Designing a minibinder against Pseudomonas RNA 2',3'-cyclic phosphodiesterase

The target is RNA 2',3'-cyclic phosphodiesterase from Pseudomonas: MNSPHLRLFFALPCPPQLAAQIATWRESLGIEGQPVMPADLHVTLAFLGQQPLDKLPLLERMAAGLQIARFHLQLDQLQQWHSGLLVLTPSQPPEALLHLQRELQRHLLAAGLPVDARPFRPHLTLLRRGHTSVVPAEPCFAWTAEEWGLLASEPRSVSSRYRLLQAWPLLRHSDS

The starting binder is: MSLEEIFDEAVKDLKKVLGLDYEKRKKEFEKFVKDLRKGLEEEDKEKMKKALREFVDAPGDNEEIAEDAEYYLELLQ

Backbone model:
Amino acid sequence: MNSPHLRLFFALPCPPQLAAQIATWRESLGIEGQPVMPADLHVTLAFLGQQPLDKLPLLERMAAGLQIARFHLQLDQLQQWHSGLLVLTPSQPPEALLHLQRELQRHLLAAGLPVDARPFRPHLTLLRRGHTSVVPAEPCFAWTAEEWGLLASEPRSVSSRYRLLQAWPLLRHSDS
Amino acid sequence: MSLEEIFDEAVKDLKKVLGLDYEKRKKEFEKFVKDLRKGLEEEDKEKMKKALREFVDAPGDNEEIAEDAEYYLELLQ
């Protein structure tokens, strides 16, 4: 029997043009580590782990039902985490981002799926295995988030490790 | 959290994050647990942090592992 599972997570994809700018800037820092491919840059909303394929319709219906306003996300802090992740974070997370994540968590819990009870720490990972000293920088990468999506981790066989399975729009303010 | 609680939760959570990859990476995970337990038994936070970092740095796709491990590394500071 074929493997009936996918390794899934919900995320905000980084727009491709901004992802390229972030990657170029990251390389200018000269920090050793394993860079995240530009096509894989994202802000994770919820990690679901391995899920059977028959959960996809439930996840898609749940996500399609969320009505969350668009928001402006500004990644303006560079942080070196103890685990070796180098990340960009927002000093002022938008309320709509926090609302999206809370609603997503609430629906996942109601569906009997695992949820992380720890505080949400929005971030975009730049590279892994970075264990050098703190780098002084004042980044400013921003975009208007217009969609969010469900992604799967794929085996290493191409230049990207994540595949966008489906995306849902964030709503224009005038749509209310 | 006590060191024992950190040990118990980190082992449980990181095994869950590995998911189906656990069988492929069982040797690496068992070494991690052994090293983490030795740190716990010696009440040695630095050994526990080292075990976590070595597991995170193991070959493979470790982003979610590193994200999850950061919580425990912060508790051990």
């Amino acid at each position: 029997m074929n493997s009936p599972h996918l390794r899934l997570f919900f995320a905000l994809p980084c727009p491709p043009q901004l992802a390229a700018q972030i990657a170029t800037w990251r390389e200018s820092l000269g920090i050793e580590g394993q860079p995240v491919m530009p096509a894989d840059l994202h802000v994770t909303l919820a990690f679901l782990g391995q899920q059977p394929l028959d959960k996809l319709p439930l996840l898609e219906r749940m996500a399609a039902g969320l009505q969350i306003a668009r928001f402006h996300l500004q990644l303006d802090q560079l942080q070196q985490w103890h685990s070796g992740l180098l990340v960009l974070t927002p000093s002022q997370p938008p309320e709509a981002l926090l609302h999206l994540q809370r609603e997503l968590q609430r629906h996942l819990l109601a569906a009997g799926l695992p949820v992380d009870a720890r505080p949400f720490r929005p971030h975009l990972t730049l590279l892994r295995r970075g264990h050098t000293s703190v780098v002084p920088a004042e980044p400013c990468f921003a975009w208007t988030a217009e969609e969010w999506g469900l992604l799967a981790s794929e085996p290493r066989s191409v230049s990207s490790r994540y595949r966008l399975l489906q995306a849902w729009p964030l709503l224009r303010h005038s749509d209310s | 959290m006590s060191l024992e609680e950190i040990f118990d939760e980190a082992v449980k959570d990181l095994k869950k994050v590995l998911g189906l990859d656990y069988e492929k990476r069982k040797k690496e995970f068992e070494k991690f647990v052994k090293d983490l337990r030795k740190g716990l038994e010696e009440e040695d936070k630095e050994k526990m942090k080292k075990a976590l970092r070595e597991f995170v740095d193991a070959p493979g796709d470790n982003e979610e592992i590193a994200e999850d491990a950061e919580y425990y590394l912060e508790l051990l500071q």

All structures here are computed, and the effects on binding are estimates from those models, untested by experiment.

The first variant is E63F, and predicted affinity decreases. In the fourth helix of the starting binder, E63 hydrogen-bonds to the target's T125 and Y162 and lies against R128. Phenylalanine cannot make those bonds. It settles among the target's F9, H42, T44, F47 and Y162, with the binder in a different pose. The new nonpolar contacts apparently do not repay the lost polar ones, so the starting binder remains the working design.

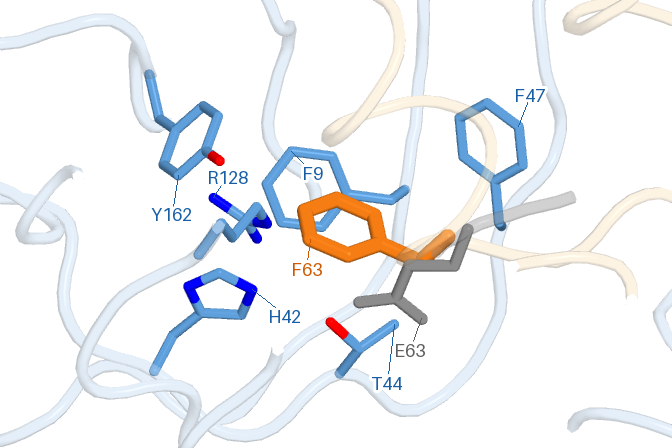
E63F near target F9, H42, T44, F47, R128 and Y162, with the old binder laid onto the new pose (old side chain gray, new one orange, target residues blue). Each close-up shows one of several predicted models, with close polar atoms joined by dashes; the text goes by what most predictions agree on, which may be fewer bonds.

With E64Q+L73M, predicted affinity increases. Both fourth-helix positions keep their partners: 64 rests on the target's F47, and 73 on its H82 and S83. Elsewhere, binder R53 gains hydrogen bonds to the target backbone at H82 and G130, while binder D57 leaves target H131. A neutral amide may suit an aromatic neighbor better than a carboxylate, and flexible methionine may fit the loop better, but their contributions cannot be separated. Both enter the working design.

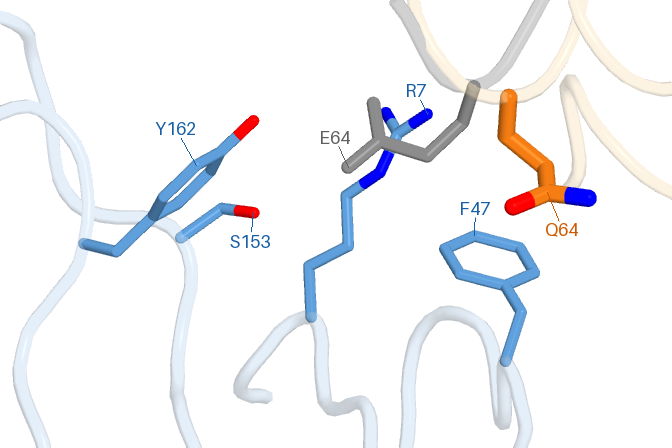
E64Q with target R7, F47, S153 and Y162.

D8E+E67N brings a large decrease in predicted affinity. The model no longer places the binder reliably, so there are no new contacts to read. Binder D8 has no lasting partner, whereas E67, in the fourth helix, hydrogen-bonds to target H123. Asparagine may be too short to reach it, although D8E could also contribute. Neither change is kept.

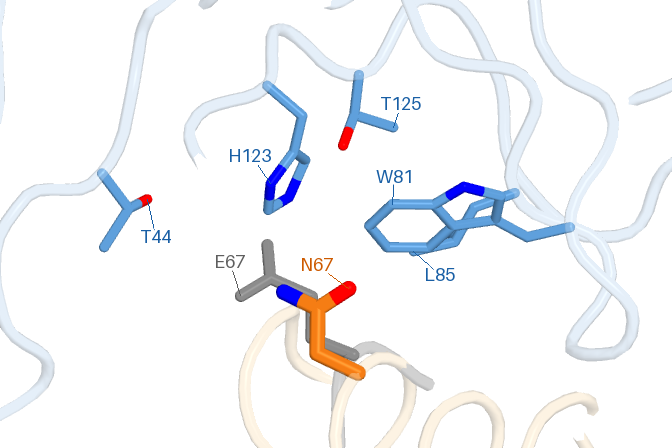
E67N, laid onto the earlier design's pose, with target T44, W81, L85, H123 and T125.

Predicted affinity decreases sharply with L18N+R53Q. From the binder's third helix, R53 reaches the target backbone at H82 and G130. The shorter, neutral glutamine still touches S83 but loses those hydrogen bonds, and binder E70 loses its bond to the H82 side chain. L18 only grazes target Q50, though putting asparagine there could disturb the binder's first helix. The pair is dropped.

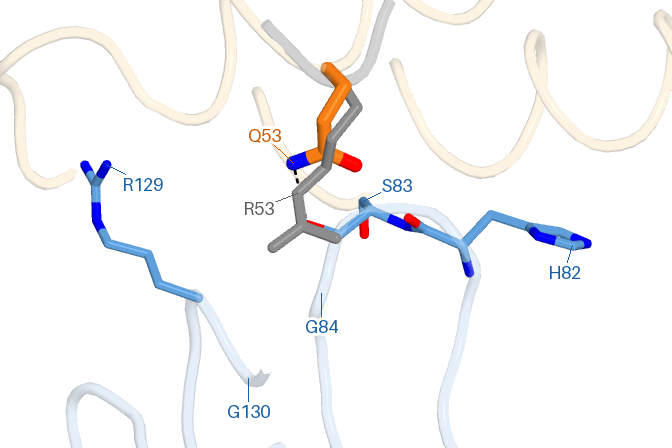
R53Q with target H82, S83, G84, R129 and G130.

For L18F+Y71H, predicted affinity decreases. F18 makes no persistent target contact, and H71 lies against target R118, as the tyrosine did from the same fourth-helix spot. Binder D13 loses its salt bridge to R118. A smaller ring may support that arginine less well, but the contacts do not settle which change is responsible. The working design stays as it is.

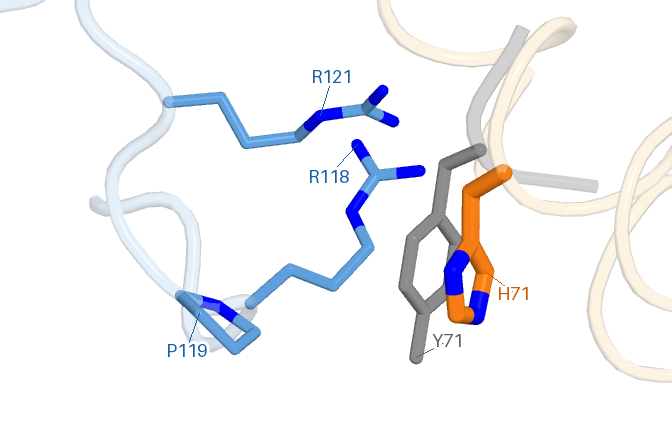
Y71H with target R118, P119 and R121.

Next comes A58W+E63L, where predicted affinity decreases. In the working design, binder E63 has a salt bridge to target R161 and a hydrogen bond to Y162. Leucine lies against T125 and R128 but supplies neither interaction. In the loop before the fourth helix, A58's backbone bond to target R129 gives way to a glancing tryptophan contact. Together with E63F, this suggests that 63 needs a polar group, and both changes are discarded.

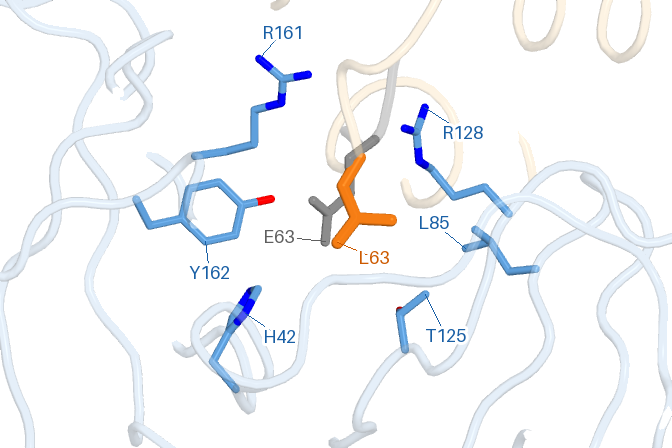
E63L with target H42, L85, T125, R128, R161 and Y162.

G19L+Q64D produces a large decrease in predicted affinity. The binder takes another pose: loop position 19 moves from the fringe of target Q50 to H82, and 64 leaves F47 for L85 and a salt bridge with R128. Losing a flexible glycine or putting a short acid beside F47 could each disfavor the earlier arrangement. Despite its new salt bridge, the variant is set aside.

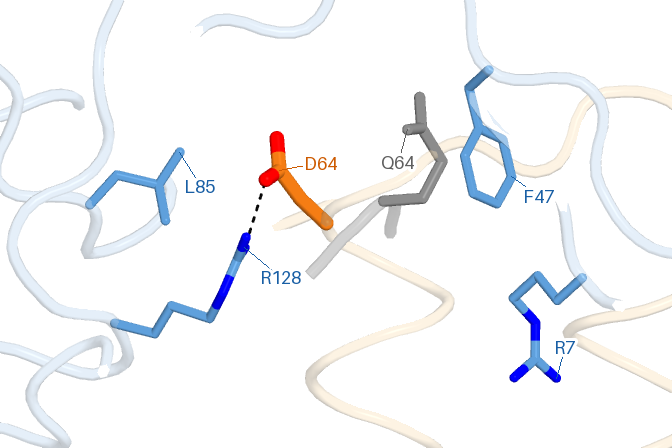
Q64D with target R7, F47, L85 and R128.

With E4S, predicted affinity increases. Neither residue at this first-helix position has a sustained contact with the target. Farther along the binder, G60 gains a backbone hydrogen bond to target R128, and N62 comes to rest against target R7. The contacts do not explain how a distant serine brings this about. S4 joins the working design.

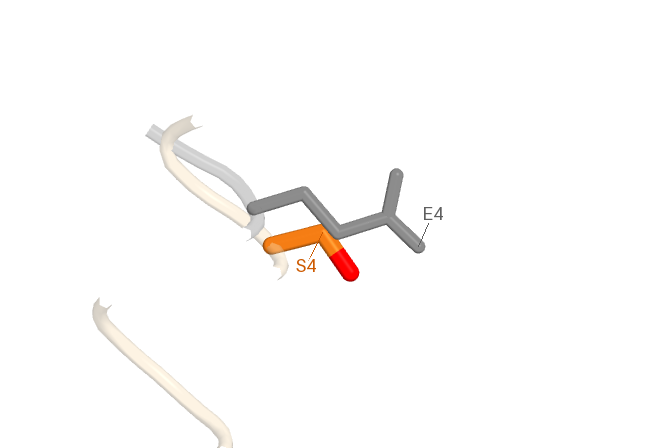
E4S, with no target residue close enough to be drawn.

Predicted affinity decreases steeply for Q64Y+E70K, and the model finds no dependable binding position. Binder E70 normally lies against the target's W81 and hydrogen-bonds to the H82 side chain and the backbone of H82 and S83. Lysine reverses the charge and cannot accept hydrogen bonds, which probably suits this loop poorly. Tyrosine might also crowd target F47, so the cause is uncertain. Neither change is retained.

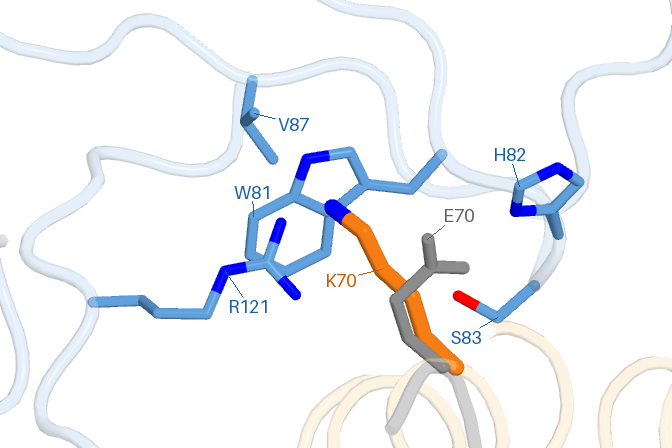
E70K, laid onto the earlier design's pose, with target W81, H82, S83, V87 and R121.

A66E leaves predicted affinity essentially unchanged. This fourth-helix position keeps its backbone bond to target S83 and its contact with L85, and the glutamate adds a salt bridge to R128. Meanwhile, binder E63 loses target T125, and binder G60 loses its backbone bond to target R129. The gain and losses seem to cancel, and alanine stays.

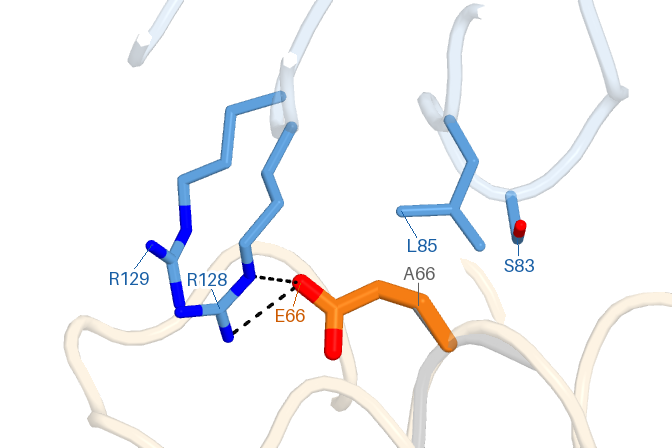
A66E with target S83, L85, R128 and R129.

For G60D+D68N, predicted affinity increases. Binder D68, in the fourth helix, forms a salt bridge with target R118 but also sits near the target's negatively charged D116. Asparagine removes that like-charge pairing and hydrogen-bonds to R118 through both side chain and backbone. In the binder's loop, D60 keeps the backbone bond to target R128 but not R129, and D61 gains one to target R7. Relief of repulsion is a plausible explanation, though neither change is tested alone. Both go into the working design.

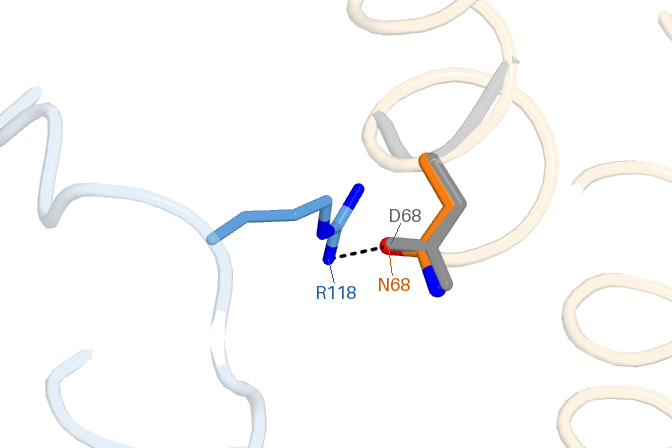
D68N with target R118.

Predicted affinity decreases with L20E+D61F. Binder L20, in the second helix, lies against target H5 and Q50 and bonds to Q50 through its backbone, while glutamate makes only a hydrogen bond to H5. F61 abandons the salt bridge and backbone bond to target R7 and lies against R128 and R129 instead. Binder N62 leaves R7 too. Either loss could matter, and the pair is not adopted.

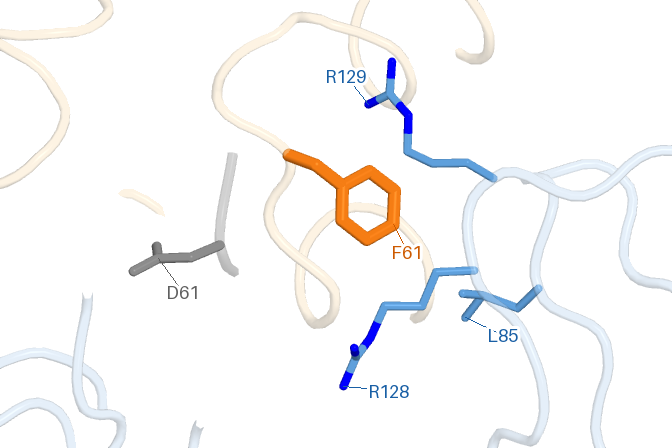
D61F with target L85, R128 and R129, the old binder laid onto the new pose.

D60R+E67M gives a large decrease in predicted affinity. M67 touches the target's F47, W81, L85 and H123 but has no hydrogen bond to H123. R60 loses the backbone bond to target R128 and only brushes R129, while binder D61 lets go of target R7. A positive charge among these arginines may be the problem, though methionine could share the blame. The working design keeps D60 and E67.

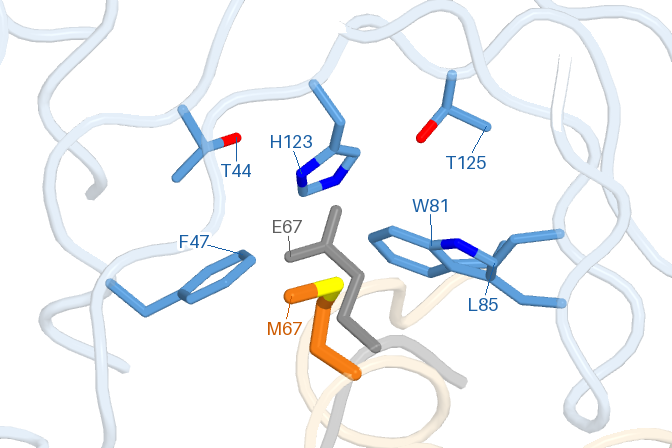
E67M with target T44, F47, W81, L85, H123 and T125.

With E67Q+E70N, predicted affinity stays about level. Binder N70 still touches target W81 and bonds to the backbone of H82 and S83, though no longer to their side chains. Q67 stays against target H123 without the hydrogen bond, and binder N68 loses its bonds to target R118. Neither negative charge appears essential when an amide replaces it. With no gain, the changes are left out.

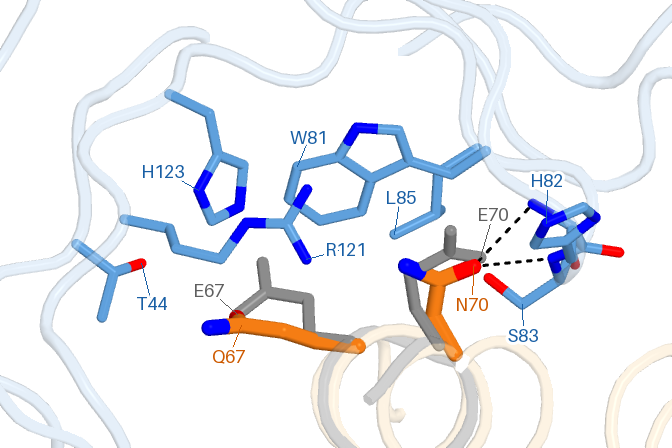
E70N and E67Q with target T44, W81, H82, S83, L85, R121 and H123.

Predicted affinity decreases greatly for D61L+M73N. Leucine has no lasting target partner, so the binder's hold on R7 through position 61 is gone. The backbone bonds from binder D57, A58 and D60 to target R128 and R129 also disappear, although D57 gains a salt bridge to R129. N73 hydrogen-bonds to target H82 but leaves S83. As with D61F, removing the acid may unsettle the loop, but again a second change clouds the comparison. Neither is carried forward.

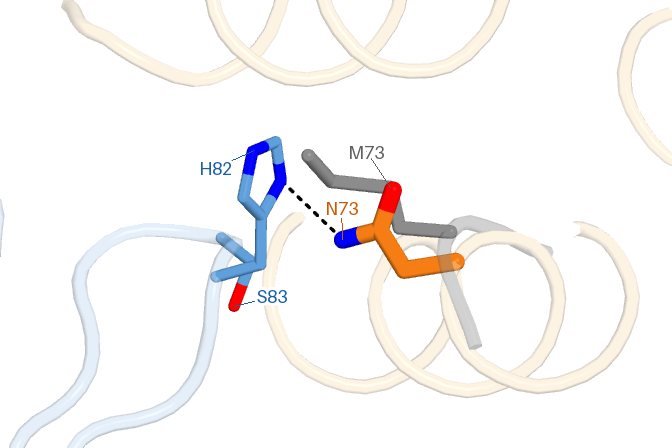
M73N with target H82 and S83.

E67Q alone makes no appreciable difference to predicted affinity. Glutamine again touches target H123 while giving up the hydrogen bond and the L85 contact. At target R118, binder Y72 gains a hydrogen bond as N68 loses its own. Since glutamine is tolerated and the asparagine and methionine variants fare badly, length and polarity together may matter more than charge, though those variants each carry a second change. E67 stays.

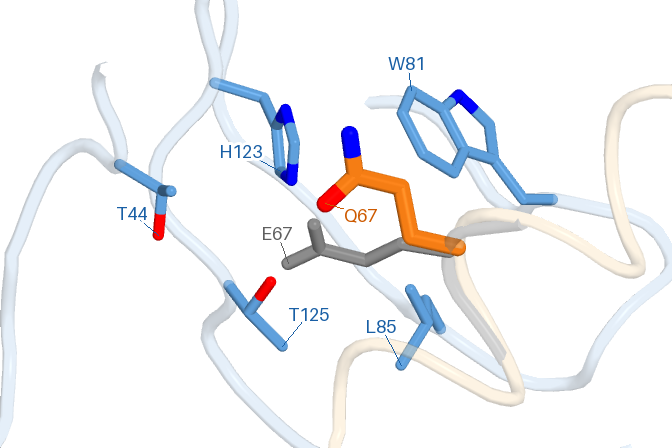
E67Q with target T44, W81, L85, H123 and T125.

The best design overall carries E4S+G60D+E64Q+D68N+L73M. It has a confidently modeled interface and a large increase in predicted affinity over the start.

Its sequence is: MSLSEIFDEAVKDLKKVLGLDYEKRKKEFEKFVKDLRKGLEEEDKEKMKKALREFVDAPDDNEQIAENAEYYMELLQ

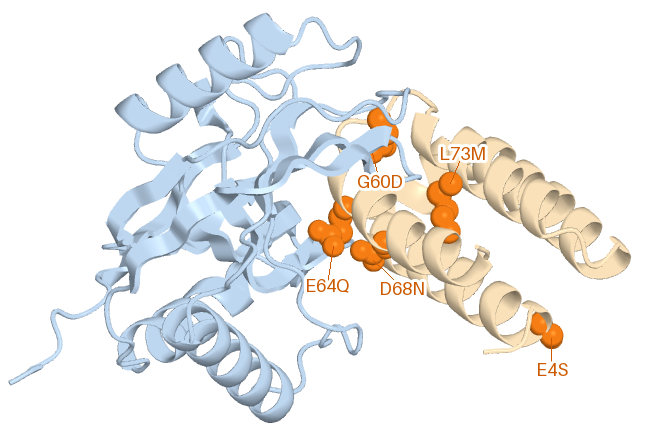
The whole final complex, with the target pale blue, the binder pale orange and the side chains that differ from the start as orange spheres.

Against this target, the predictions favor a binder that presents a mostly polar fourth helix. They favor glutamate at binder position 63 near target T125 and R128, glutamate or glutamine at 67 against H123, and a hydrogen-bond acceptor such as glutamate or asparagine at 70 for the H82 and S83 backbone. The best design also sets neutral glutamine at 64 against target F47, asparagine at 68 and tyrosine at 71 against R118, and methionine at 73 against H82 and S83.

Outside that helix, the predictions favor keeping binder R53 for its reach to the target backbone, D61 for target R7, and L20 against target H5 and Q50. The binder's backbone from 57 to 60 should remain able to bond to target R128 and R129. Much of this rests on paired changes, so individual preferences are tentative. The models disfavor variants with hydrophobic residues at 61, 63 or 67, positive charges at 60 or 70, or aspartate or tyrosine at 64. An added salt bridge or nonpolar contact brings no predicted gain in these variants when existing hydrogen bonds are lost along the way.